Engineer: The target is alpha-galactosidase from Bifidobacteriaceae: MPPEMIGAHVGPSPAHSTARATGLSYRAAISLEGCSGFEWNILECTDEELAVLKSFVALYKELRGLLHTGRVMHADFKDPSLRARGVVNAERTHAVWVVATVDNIRDWLAERLPVTGLDSDRTYRVRMRGEIGESHWGWVTPQWLTAAQSDGGFVVPGRLLANIGLQLPNLWPMQAIVLEFEAL

The starting minibinder is: SALDAQIRELRARADAGELTKRQLRQMKNHIQHLRTDNAGVATAAQKEELLDIVDEATERARQ

Here is the predicted structure of the unmutated complex.
């Protein structure tokens, strides 16, 4: 575990540890977004929480070069419950976006994510990274997101990502997803 | 309207038993927080209809 990703403190009871496990994916994703550390008392972690933390650390090690050196992109939403931030490398061949919902969205459908900062003339593979643990959303999964969870990912031109965007799932409150974009 | 079409689709899927208990619980939480004032997309009547659909489907799923 990289030292910058671990904090130690007197933790709550096992019931509190279980409640913290349901929020783990959100906290992991936010740590990637801001490159800020988060604290998790490993002495009170369940086996499930430790497994997620291990997979998250591997993801962080894979992405930390991009996260520390890339250009930050923001998405503006009409609904203040939604937020998204991305980081793209100088060559525009690799980007990671974190999308989070901090409260119930105000409308029946979430807004679209305008994925900016990429090259309109390139084709990208979009993957949802699951190393943060489970994330939850409403009764409809957009087809691009189903594809982004498959081995082949979702293949799409950069101009469509910027101009049309990606229909977001209705993430539950305090949920997040991590989307990775790789040029083909 | 686009919301009316989605309400009809939701009712059809709910009547067909295609929604899990977890989905229904999450939907109820979302619907309860839908805005119905001037800035919201849903009317009070549409919100009530959505709640009815989910509540009826939830009761069927408990049986």
């Amino acid at each position: 575990m990289p030292p910058e990703m671990i904090g130690a403190h007197v933790g709550p009871s096992p019931a509190h540890s279980t409640a913290r496990a349901t929020g783990l994916s959100y906290r992991a994703a936010i740590s990637l977004e801001g490159c800020s550390g988060f604290e998790w008392n490993i002495l009170e972690c369940t086996d499930e929480e430790l497994a997620v933390l291990k997979s998250f650390v591997a993801l962080y090690k894979e992405l930390r070069g991009l996260l520390h050196t890339g250009r930050v992109m923001h998405a503006d939403f009409k609904d203040p419950s939604l937020r998204a931030r991305g980081v793209v490398n100088a060559e525009r061949t690799h980007a990671v976006w974190v999308v989070a919902t901090v409260d119930n969205i105000r409308d029946w459908l979430a807004e679209r994510l305008p994925v900016t900062g990429l090259d309109s003339d390139r084709t990208y593979r979009v993957r949802m990274r699951g190393e943060i643990g489970e994330s939850h959303w409403g009764w409809v999964t957009p087809q691009w997101l189903t594809a982004a969870q498959s081995d082949g990912g979702f293949v799409v031109p950069g101009r469509l990502l910027a101009n049309i965007g990606l229909q977001l799932p209705n993430l539950w409150p305090m949920q997040a997803i991590v989307l990775e974009f790789e040029a083909l | 309207s686009a919301l009316d079409a989605q309400i009809r689709e939701l009712r059809a899927r709910a009547d067909a038993g295609e929604l899990t208990k977890r989905q229904l619980r999450q939907m109820k939480n979302h619907i309860q927080h839908l805005r119905t004032d001037n800035a919201g997309v849903a009317t009070a009547a549409q919100k009530e209809e959505l709640l009815d659909i989910v509540d009826e489907a939830t009761e069927r799923a408990r049986q």

Analyst: All structures and binding outcomes here come from computation, not from experiments.

Engineer: The first mutant is H30→Q, in the binder's second helix. What does the histidine touch?

Analyst: The starting design has no reliable placement on the target, so H30 has no known partners. Computed binding goes down. The mutant is just as hard to place, which leaves no contacts to explain the drop, and the starting design remains the parent.

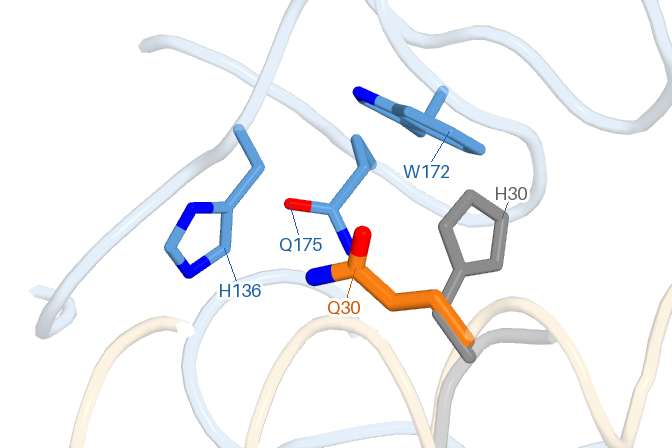
H30→Q near target H136, W172 and Q175, with the old binder laid onto the new pose, the old side chain gray, the new one orange and target residues blue. These views use one predicted model apiece and draw its polar contacts as dashes; a bond that most other predictions lack is treated as absent in the text.

Engineer: What about G40→R, in the binder's loop?

Analyst: G40 has no assignable contacts either. The mutation is computed to be unfavorable. Arginine adds bulk and charge and restricts the backbone, but with the docking still uncertain, I can't say which matters.

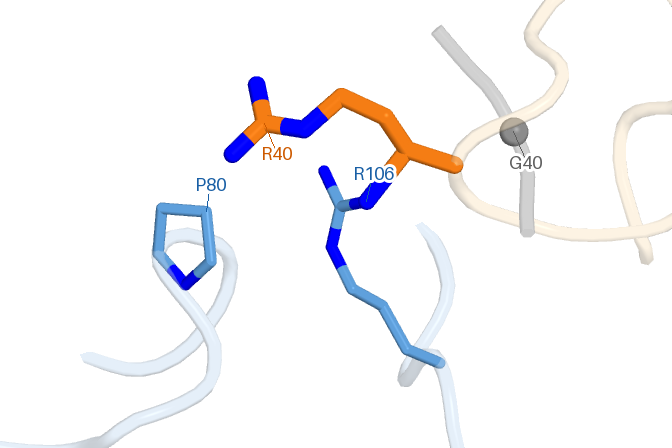
G40→R with target P80 and R106, the old binder laid onto the new pose.

Engineer: And R22→K, in the second helix?

Analyst: The partners of R22 are likewise unknown. Predicted affinity is about the same. Lysine preserves the positive charge, and the binder still finds no definite position. The parent stays.

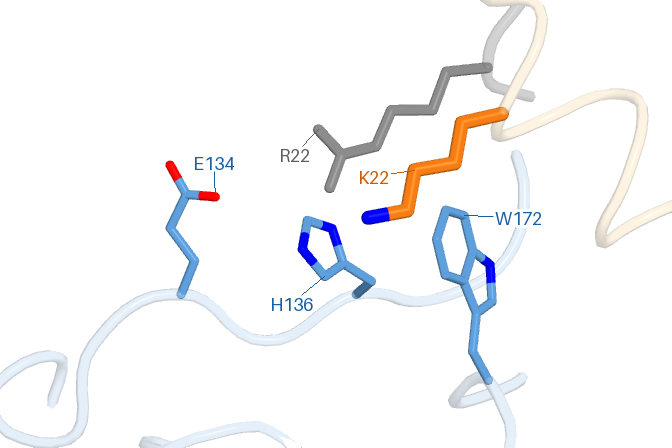
R22→K with target E134, H136 and W172.

Engineer: What does H30→L do?

Analyst: It replaces that same unplaced histidine with a purely hydrophobic side chain. This mutant is inferior by the score and is set aside. Its pose is too uncertain to suggest a cause.

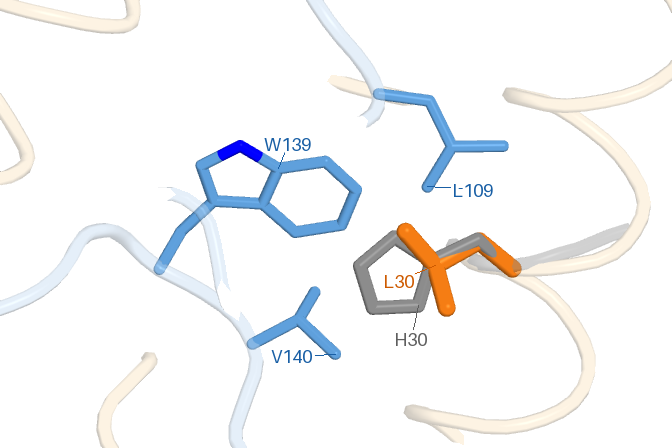
H30→L with target L109, W139 and V140, the old binder laid onto the new pose.

Engineer: How does V41→G in the loop fare?

Analyst: V41 has no contacts I can trust. Predicted affinity rises, and this mutant becomes the parent. The binder now has a credible pose, although G41 itself makes no consistent contact with the target. Glycine allows backbone angles that branched valine resists, so it may let the neighboring loop residues settle against the target.

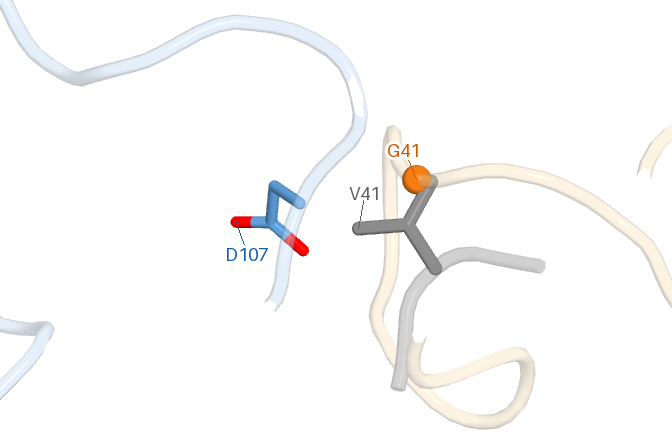
V41→G with target D107.

Engineer: Next is R35→F, also in the loop.

Analyst: In the parent, R35 lies against target R106, and their backbones share a hydrogen bond. Computed binding goes down sharply, and the mutant can no longer be placed reliably. Phenylalanine could in principle make the same backbone bond, so the side chain probably matters: a flexible, polar one may suit this spot better than a rigid ring. We keep R35.

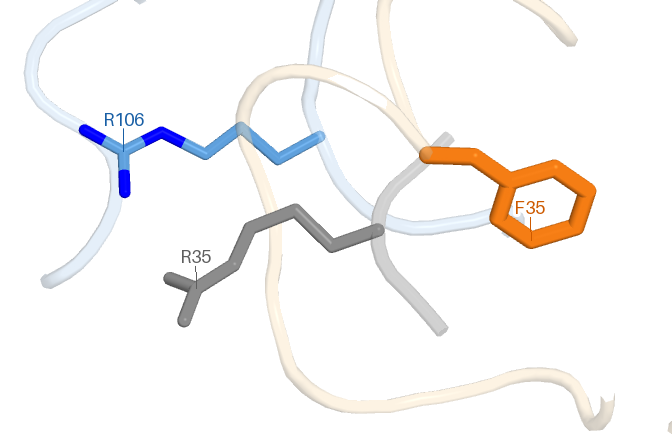
R35→F with target R106, the mutant laid onto the parent's pose.

Engineer: What happens next door with L34→N?

Analyst: L34 rests against target D107 and W108. The mutant is a much poorer predicted binder, with no dependable pose, and is dropped. Asparagine is smaller and polar, so it probably gives up the nonpolar surface that leucine offers the tryptophan.

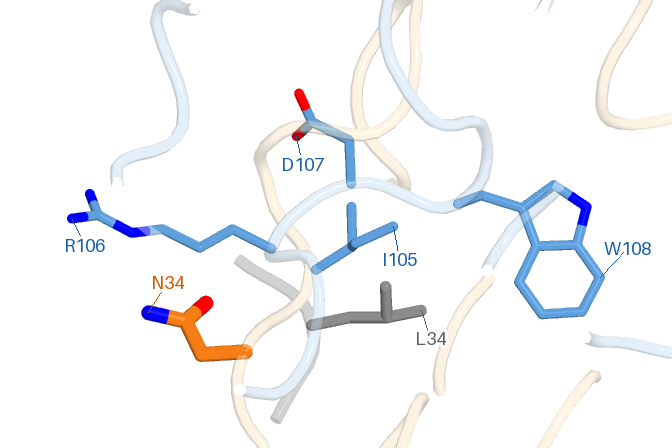
L34→N with target I105, R106, D107 and W108, the mutant laid onto the parent's pose.

Engineer: And L34→F?

Analyst: We start from the same leucine against target D107 and W108. This mutation is computed to be favorable and is carried forward. F34 keeps both partners. Binder A2 and Q6 now lean on target W108, and Q6 trades its hydrogen bond to W108 for a backbone hydrogen bond to target W139. Binder R13 stops packing against W139, and R22 leaves target W172. Taken with the asparagine result, this suggests that position 34 needs a large hydrophobic group, though shifts elsewhere may contribute.

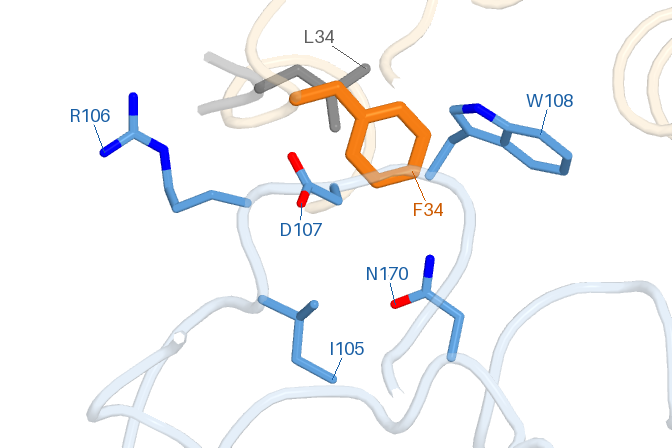
L34→F with target I105, R106, D107, W108 and N170.

Engineer: What about Q6→F, in the first helix?

Analyst: Q6 touches target W108, W139 and V140, and has that backbone hydrogen bond to W139. Predicted affinity falls, so glutamine stays. The pose shifts, and F6 retains only the packing against W139. Binder R13 loses a hydrogen bond to the backbone of W139, and binder L50 loses touch with that residue too. The ring may be too bulky to fit without displacing the binder.

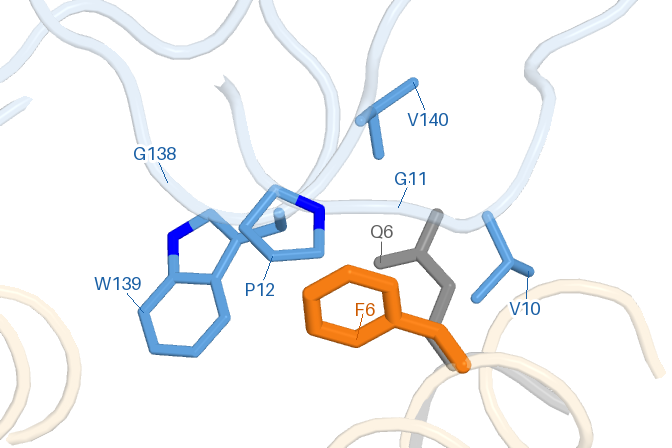
Q6→F with target V10, G11, P12, G138, W139 and V140, the old binder laid onto the new pose.

Engineer: One turn along that helix, what does L10→I do?

Analyst: L10 sits against target W139. The mutant is far inferior by the score and loses its defined pose, so leucine is retained. The two residues are the same size, but isoleucine branches closer to the backbone and is less comfortable in a helix. Shape probably matters here as well as hydrophobicity.

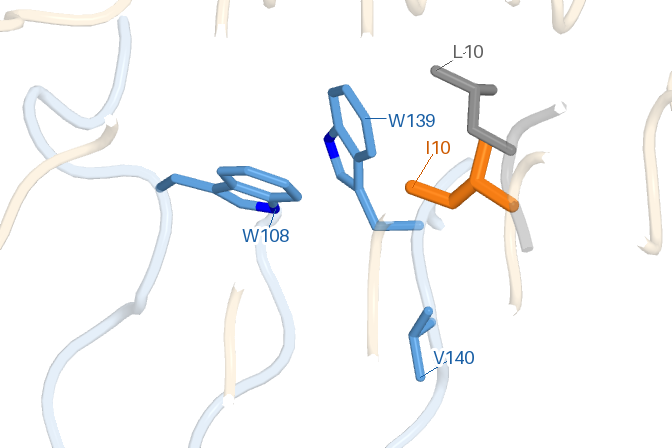
L10→I with target W108, W139 and V140.

Engineer: And L50→Y, in the third helix?

Analyst: L50 also contacts target W139. Predicted affinity falls steeply, no trustworthy pose remains, and the parent is unchanged. Tyrosine is larger and carries a hydroxyl, so it may crowd the tryptophan or disturb the binder's own helix packing.

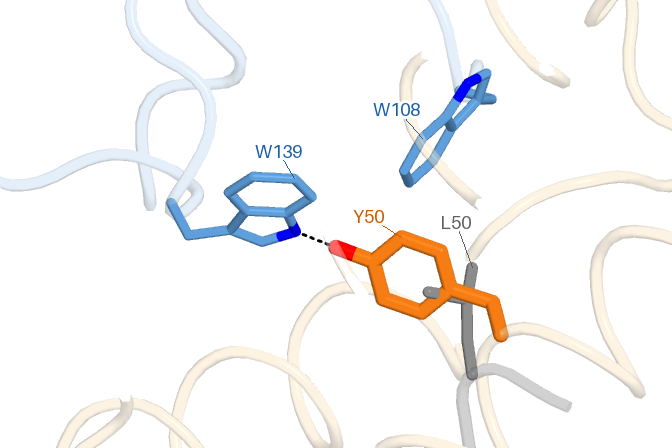
L50→Y with target W108 and W139.

Engineer: How does Q26→G, in the second helix, compare?

Analyst: Q26 lies against target W172. The mutant is a better predicted binder and takes over as parent. G26 only grazes W172, while binder L3 and F34 gain contact with target W139. Glycine usually destabilizes a helix, but removing this side chain may give the binder room to seat itself better.

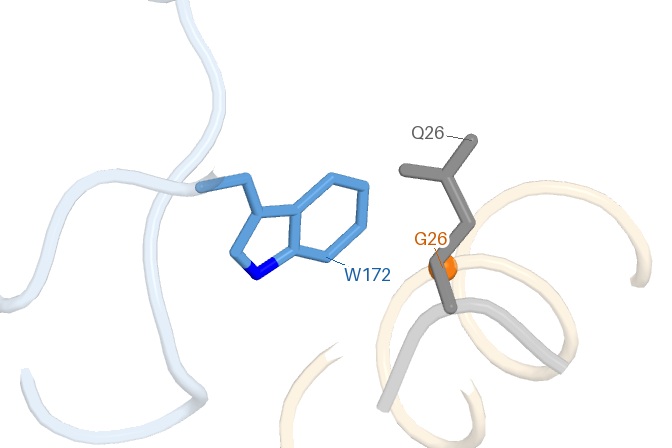
Q26→G with target W172.

Engineer: What does H30→Q do on this parent?

Analyst: Here H30 hydrogen-bonds to target N170 and packs against both N170 and W172. Computed binding goes up, and we keep the mutation. Q30 still bonds to N170 and touches W172, and it adds a hydrogen bond to the backbone of N170. Binder R22 returns to W172, and binder N29 gains a hydrogen bond to target N104.

The flexible amide, which can both donate and accept hydrogen bonds, seems to suit N170. Yet glutamine and leucine were both computed to be unfavorable in the starting design. The benefit probably depends on the earlier mutations holding position 30 near its partner.

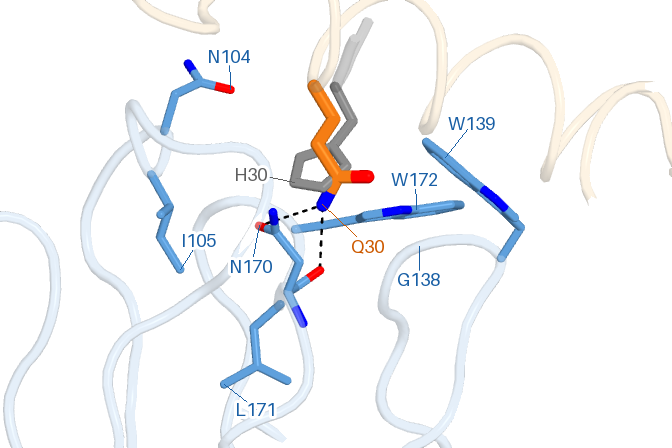
H30→Q with target N104, I105, G138, W139, N170, L171 and W172.

Engineer: What about Q23→M, in the same helix?

Analyst: Q23 only brushes target W172. Computed binding is essentially unchanged, and the parent stays. M23 makes equally marginal contact, so its extra hydrophobicity probably has little to act on.

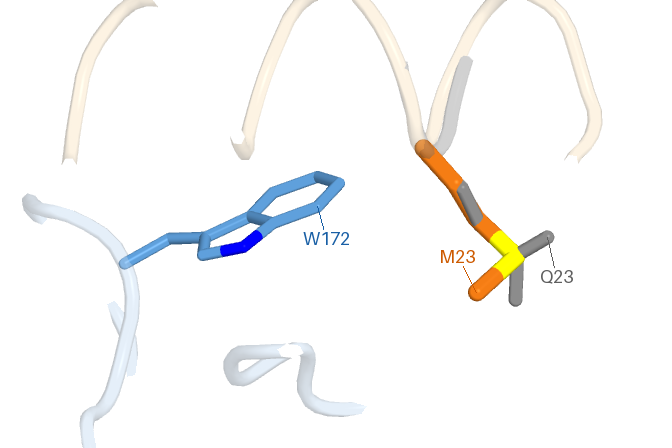
Q23→M with target W172.

Engineer: And N29→L, also in that helix?

Analyst: N29 makes the hydrogen bond to target N104. The mutant is a poorer predicted binder and is not kept. L29 has no lasting contact with the target. Its side chain cannot hydrogen-bond, so it likely loses the polar link without gaining any packing in return.

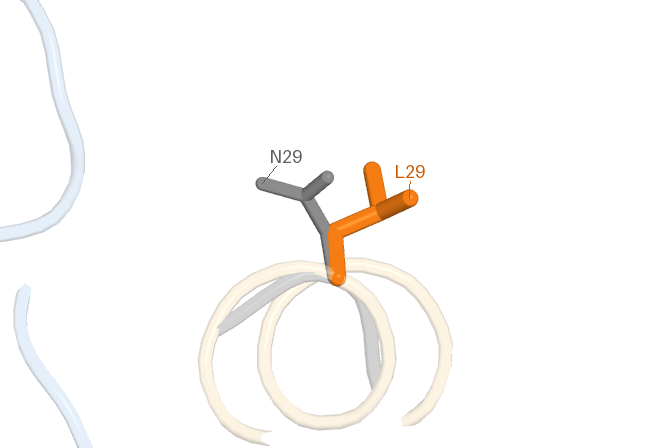
N29→L, with the old binder laid onto the new pose and no target residue close enough to draw.

Engineer: Which design comes out best overall?

Analyst: The one carrying V41→G, L34→F, Q26→G and H30→Q. It is a far better predicted binder than the start, and its interface is modelled with confidence. Its sequence is: SALDAQIRELRARADAGELTKRQLRGMKNQIQHFRTDNAGGATAAQKEELLDIVDEATERARQ

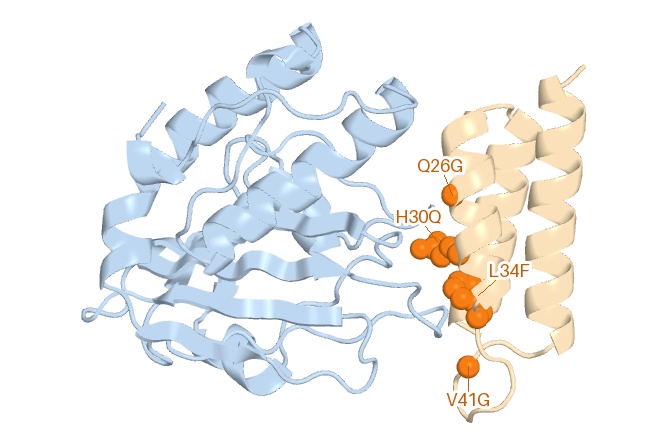
The whole final complex, with the target pale blue, the binder pale orange and side chains that differ from the start shown as orange spheres.

Engineer: So what does this target want from a binder?

Analyst: The predictions favor a close fit around three target tryptophans, supported by hydrogen bonds. Target W139 is met by binder Q6, L10, M27 and L50, while R13 bonds to its backbone. Leucine is preferred to isoleucine at 10 and to tyrosine at 50, and glutamine to phenylalanine at 6. Target W108 is met by binder L3 and F34, and position 34 does best with a large hydrophobic ring. Target W172 is met by binder R22 and Q30, with glycine favored over glutamine at nearby 26.

For the polar contacts, the predictions favor amides at binder positions 29 and 30, facing target N104 and N170, once the binder is seated. In the loop, they favor keeping R35 against target R106 and using glycine at 41. Binder H33 against target N104, N38 bonding to D107 and the G40 backbone bonding to W108 complete the modelled interface, though none is varied in this pose.

The things to avoid, by these predictions, are a small polar residue at 34, leucine at 29, isoleucine at 10, and aromatic replacements at 6, 35 or 50. Even on a tryptophan-rich surface, a new ring seems to help only where it fits.